# Editing a nanobody against a molybdopterin synthase subunit

The target was the sulfur carrier subunit of molybdopterin synthase from Flavobacteriaceae, and the binder was a nanobody of 113 residues. All structures here were computed, as was every verdict on whether an edit strengthened, weakened or preserved binding; nothing was measured.

Target sequence: MEVKLIYHGKLAELMKFATEPFHTEALTAADLSSELLKLHPELANSTFQLAQKNAIISGHDPISEGTIDIFPPFSGG

Starting design: QVQLQESGGGLVQAGGSLRLSCAASGNSLRGYPMGWYRQAPGKEREFVAAIDNDGDTYYADSVKGRFTISRDNAKNTVYLQMNSLKPEDTAVYYCASIVPGYWGQGTQVTVSS

Residues are numbered sequentially along each chain, without an antibody numbering scheme. In the starting model, the binder's CDR2 lay against a target helix, where its D52, D54 and D56 formed salt bridges with the target's K38. In CDR3, I98 paired its backbone with the target's strand at F48, with V99 and P100 packed alongside. Y32 of CDR1 rested on the target's G59, and framework residues Y37, F47 and W103 covered the target from A44 to T47.

Each variant carried one edit to the binder and was compared with the parent sequence, meaning the best design up to that point.

1. G101V was predicted to reduce affinity compared with the parent sequence. The CDR3 glycine had only grazed the target's T47 and F48, and with valine the complex could not be modelled with confidence. Glycine may have allowed a backbone shape or close approach that a branched side chain hindered.

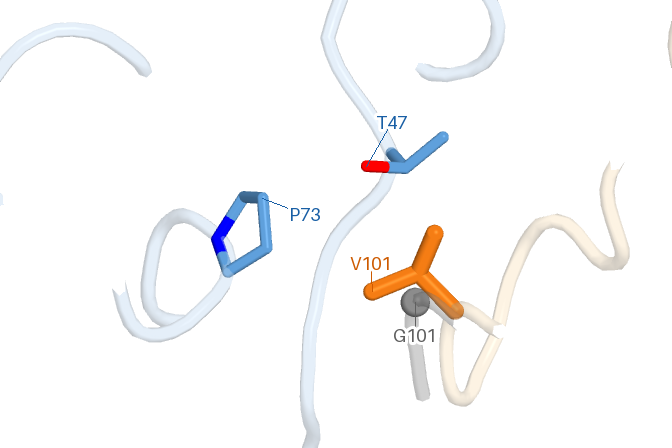
G101V near the target's T47 and P73, with the old side chain in gray, the new one in orange and target residues in blue. Throughout, dashed lines are the polar contacts of just the one model drawn; the discussion ignores those that don't recur across predictions.

2. For the S97R variant, predicted affinity fell. Serine, at the base of CDR3, had made only marginal contact with the target's T47, and the arginine variant had no reliable pose. A long, charged side chain may have been hard to accommodate there.

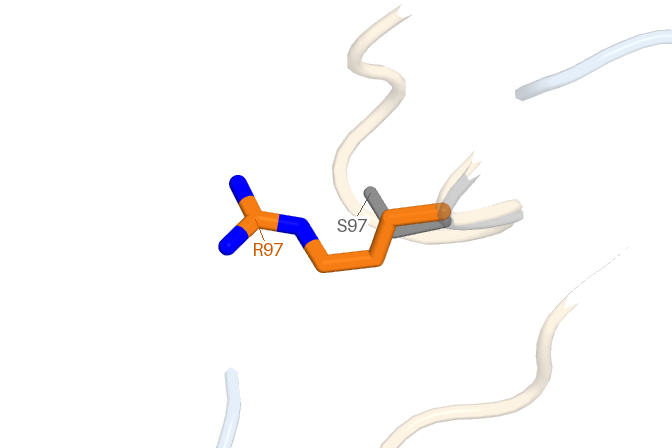
S97R, with no target residue close enough to be drawn.

3. For N53T, the predicted outcome was a gain of affinity. The CDR2 asparagine had hydrogen-bonded to the target's D31 and, through its backbone, to S34. Threonine gave up D31, kept the backbone bond and offered its hydroxyl to S34, a trade that apparently suited this parent. T53 was carried forward.

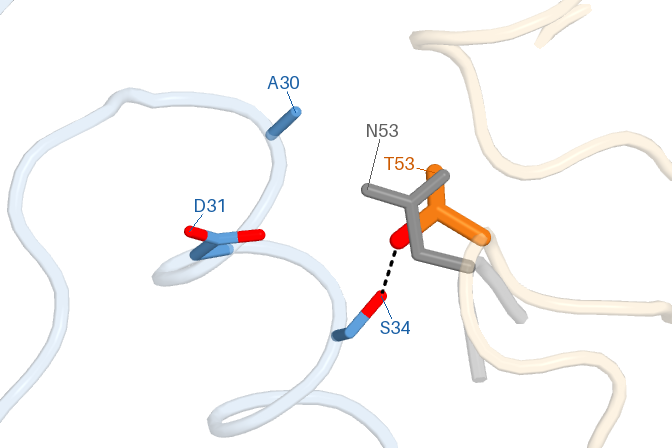
N53T beside the target's A30, D31 and S34.

4. I98N likely disfavored complex formation, and strongly. Isoleucine had packed against the target's F48 while their backbones hydrogen-bonded, and asparagine left no dependable pose. A polar amide was probably a poor substitute for hydrocarbon in that contact.

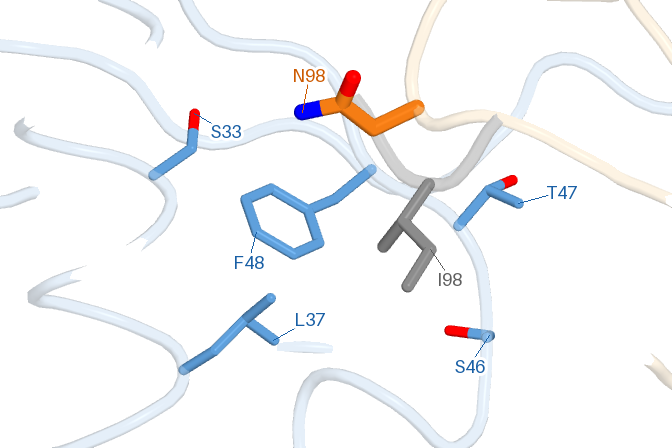
I98N, laid onto the earlier design's pose, with the target's S33, L37, S46, T47 and F48.

5. The P100E variant was set against the parent sequence, and its predicted binding was much worse. Proline had rested on the target's S58, whereas the glutamate variant could not be placed with confidence. The long, flexible side chain may have fitted poorly against that loop.

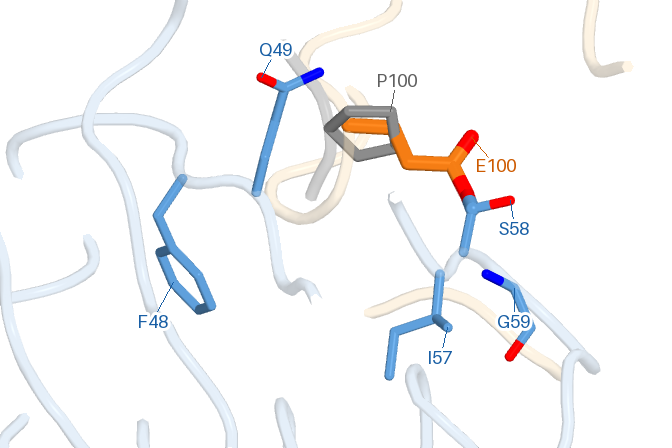
P100E with the target's F48, Q49, I57, S58 and G59.

6. In the modelled complex, S97Q was a strongly affinity-reducing change. Serine's slight contact with the target's T47 again gave way to an uncertain pose. Since neutral glutamine fared badly as well as charged arginine, size seemed the likelier problem, perhaps through crowding within the binder.

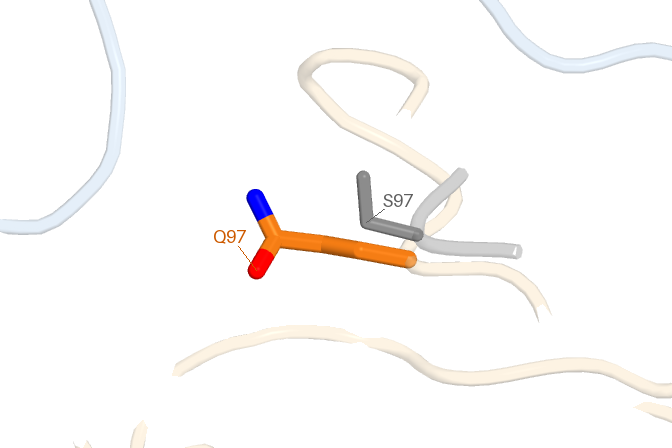
S97Q, with no target residue near enough to appear.

7. Y32Q was predicted to reduce affinity sharply. The CDR1 tyrosine had lain against the target's G59, and no trustworthy pose emerged with glutamine. Glycine leaves its backbone open to a flat ring, a fit that a flexible amide probably could not reproduce.

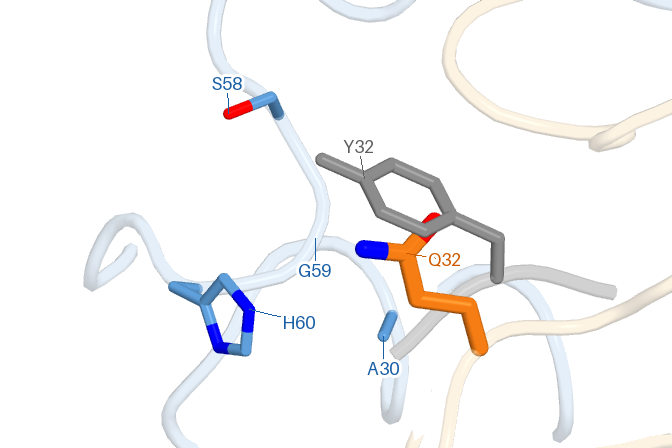
Y32Q with the target's A30, S58, G59 and H60.

8. For the I98W variant, predicted affinity fell steeply. Isoleucine's packing and backbone pairing with the target's F48 were replaced by no convincing pose at all. Taken with I98N, this suggested that the site needed a side chain that was both nonpolar and moderate in size.

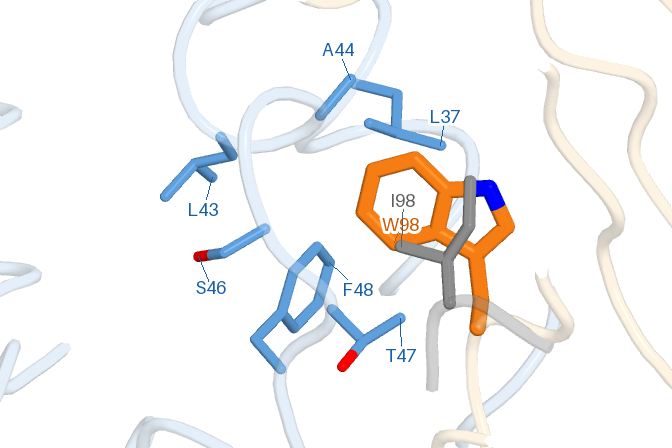
I98W among the target's L37, L43, A44, S46, T47 and F48.

9. For P100D, the predicted outcome was a gain of affinity. Aspartate kept the packing on the target's S58, hydrogen-bonded to the backbone of G59 and made a backbone-to-backbone bond with F48. The binder's Y32 also gained a bond to the G59 backbone and packing on H60, although V99 lost touch with the target's L50. Replacing proline frees a backbone NH, but glutamate would have done that too, so aspartate's shorter reach probably mattered. D100 joined T53 in the parent sequence.

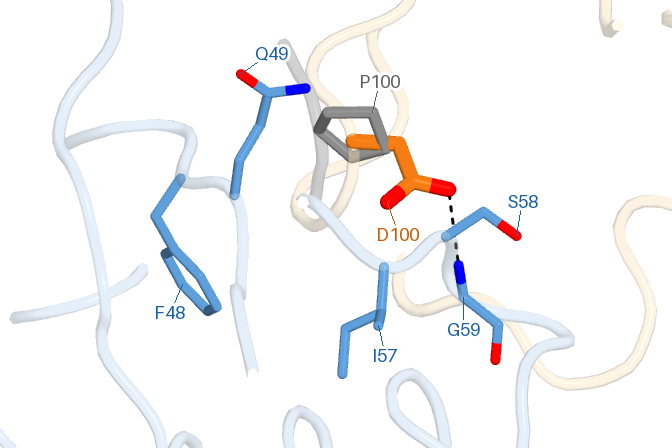
P100D with the target's F48, Q49, I57, S58 and G59.

10. S28T likely left complex formation unaffected. Serine and threonine both just brushed the target's H60, so the extra methyl group in CDR1 seemed to find little to do. Elsewhere, the binder's I98 lost its packing on the target's L37 without apparent cost. S28 stayed.

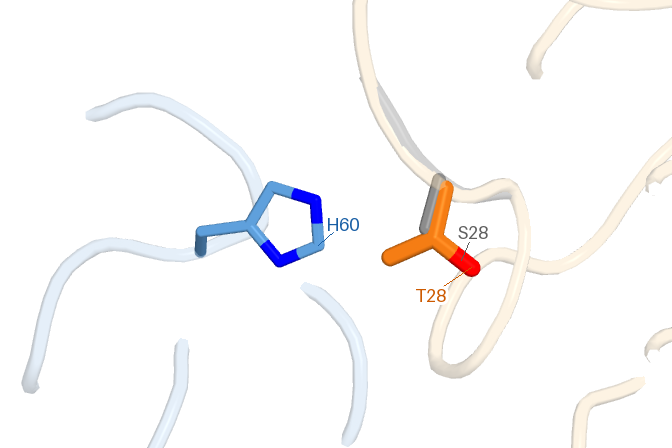
S28T next to the target's H60.

11. The S97T variant was computed to bind about as well as the parent sequence. Threonine, like serine, only skimmed the target's T47, while the binder's Y58 and I98 lost packing on the target's P41 and L37, respectively. This fitted the idea that position 97 accepted small side chains. Serine was retained.

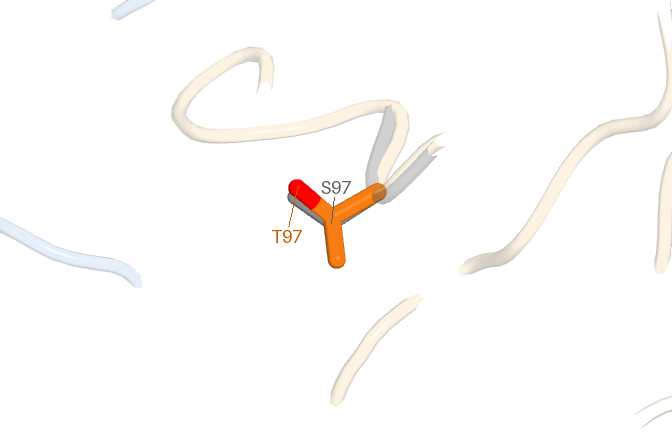
S97T, with no target residue within drawing range.

12. In the modelled complex, G31L was an affinity-neutral change. The CDR1 glycine had been at the fringe of the target's A30 and D31, and leucine was similarly marginal at A30 and H60. The binder's Y32 lost its bond to the target's G59, and I98 its packing on L37. There seemed to be room for bulk but no reward for it, and the edit was not kept.

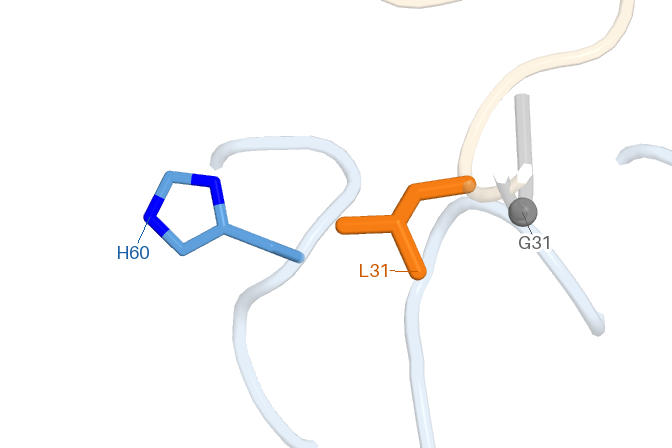
G31L near the target's H60.

13. D52L was predicted to enhance affinity. Aspartate had formed a salt bridge with the target's K38, whereas leucine packed against L37 and K38. Lysine has a long hydrocarbon stem below its charged tip, and the binder's D54 and D56 remained available to pair with that tip. Covering the nonpolar surface was plausibly worth more than an extra charge. L52 was carried forward alongside T53 and D100.

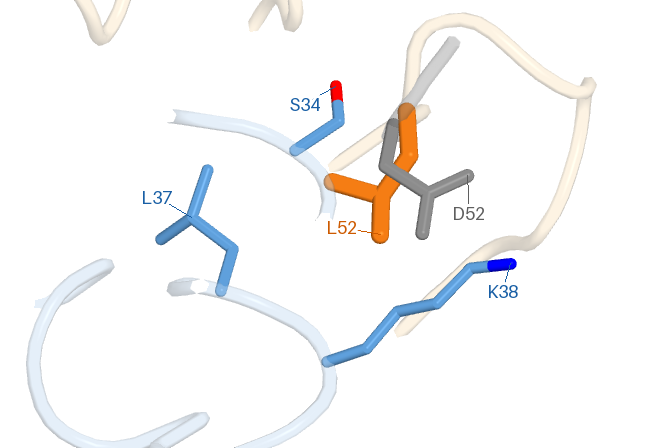
D52L against the target's S34, L37 and K38.

14. For the T53N variant, predicted affinity rose greatly. Threonine had bonded to and packed on the target's S34; asparagine kept all of that and also reached D31. This reversed the edit in variant 3, but the binder had since acquired L52 and D100. Those changes may have positioned asparagine to engage D31 and S34 together, though neither was tested separately for this effect. N53 returned to the parent sequence.

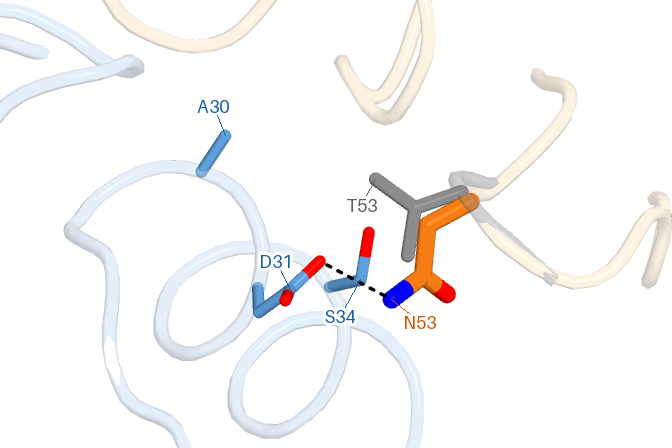
T53N beside the target's A30, D31 and S34.

15. For D100S, the predicted outcome was a large loss of affinity. Serine preserved the backbone bond with the target's F48 but lost the S58 packing and the bond to G59. CDR1 loosened too: the binder's S28 lost a backbone bond to H60, and Y32 lost its packing on A30 and its bond to G59. Backbone pairing alone thus seemed insufficient, and the aspartate side chain may have helped to seat CDR1.

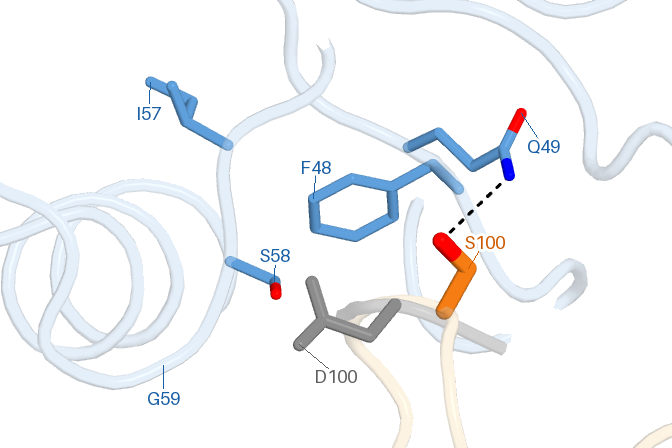
D100S with the target's F48, Q49, I57, S58 and G59.

16. V99A likely disfavored complex formation by a wide margin. Valine had packed on the target's A30, S33 and F48, and alanine reached only F48. The binder's P33 picked up contact with A30, but the same CDR1 contacts disappeared as with D100S. Valine's branches probably filled the space between the target's helix and strand, steadying the neighboring loop.

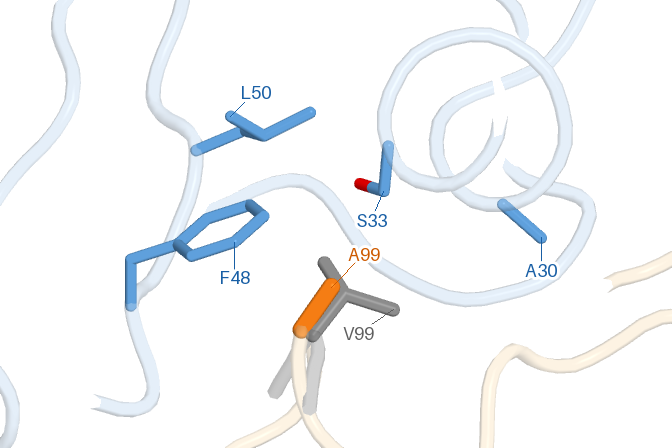
V99A with the target's A30, S33, F48 and L50.

17. The L52K variant was computed to bind much worse than the parent sequence. Leucine had packed on the target's S34, L37 and K38, and lysine yielded no credible pose. A positive charge beside K38 was probably repulsive, at a position that had accepted aspartate and done better with leucine.

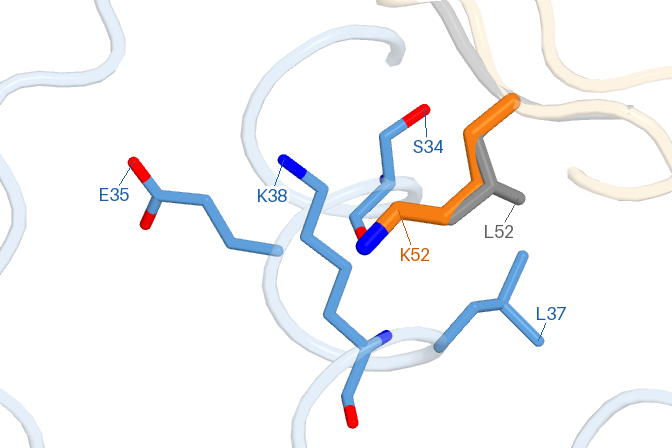
L52K, laid onto the earlier design's pose, with the target's S34, E35, L37 and K38.

18. In the modelled complex, D56E was an affinity-neutral change. Both acids packed on the target's K38 and formed a salt bridge with it. The flexible lysine could presumably meet a carboxylate at either length. D56 stayed.

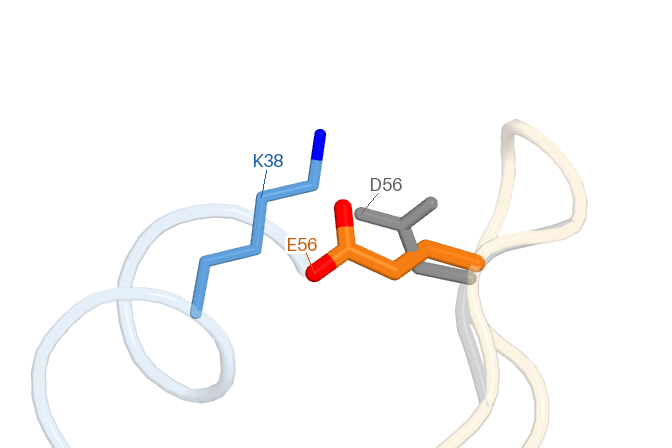
D56E with the target's K38.

19. D100L was predicted to reduce affinity severely. Aspartate had engaged the target's F48, S58 and G59, while the leucine variant did not settle into a reliable pose. Leucine has a similar branched outline, but its side chain cannot hydrogen-bond, which pointed to a role for aspartate's carboxylate at the G59 backbone.

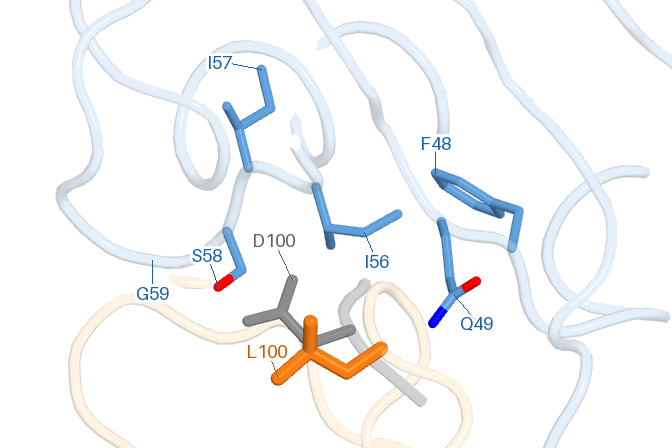
D100L with the target's F48, Q49, I56, I57, S58 and G59.

The best design overall was variant 14, which differed from the start by D52L/P100D, with position 53 back at its original asparagine. It was predicted to bind far better than the starting design, and its interface was modelled with confidence.

Final design: QVQLQESGGGLVQAGGSLRLSCAASGNSLRGYPMGWYRQAPGKEREFVAAILNDGDTYYADSVKGRFTISRDNAKNTVYLQMNSLKPEDTAVYYCASIVDGYWGQGTQVTVSS

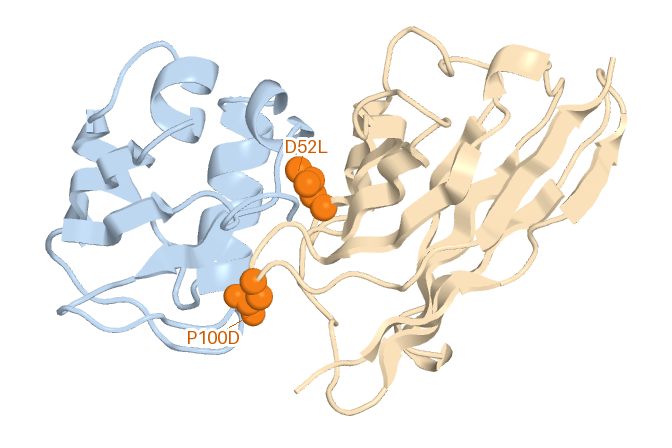
The whole final complex, with the target in pale blue, the binder in pale orange and the side chains that differ from the start as orange spheres.

For this target, the predictions favored a closely fitted CDR3. That meant isoleucine at binder position 98 to pack on the target's L37 and F48, valine at 99 to span A30, S33 and F48, and aspartate at 100 to pair with the F48 backbone and bond to G59. Beside them, the binder's Y32 supplied an aromatic ring and hydrogen bonds to the target's loop at G59 and H60.

Along the target's helix, the predictions favored leucine at binder position 52 against L37 and the stem of K38, with acids at 54 and 56 meeting the lysine's charge; either acid served at 56. With L52 and D100 present, asparagine was preferred at 53, linking the target's D31 and S34. The framework contacts from Y37, F47 and W103 persisted but were never tested, and the edits at peripheral positions 28 and 31 made little difference.

The predictions argued against long side chains at binder position 97, polar or oversized ones at 98, trimming valine at 99, and glutamate, serine or leucine at 100. They also disfavored valine in place of G101, glutamine in place of Y32, and a positive charge at 52 facing the target's K38.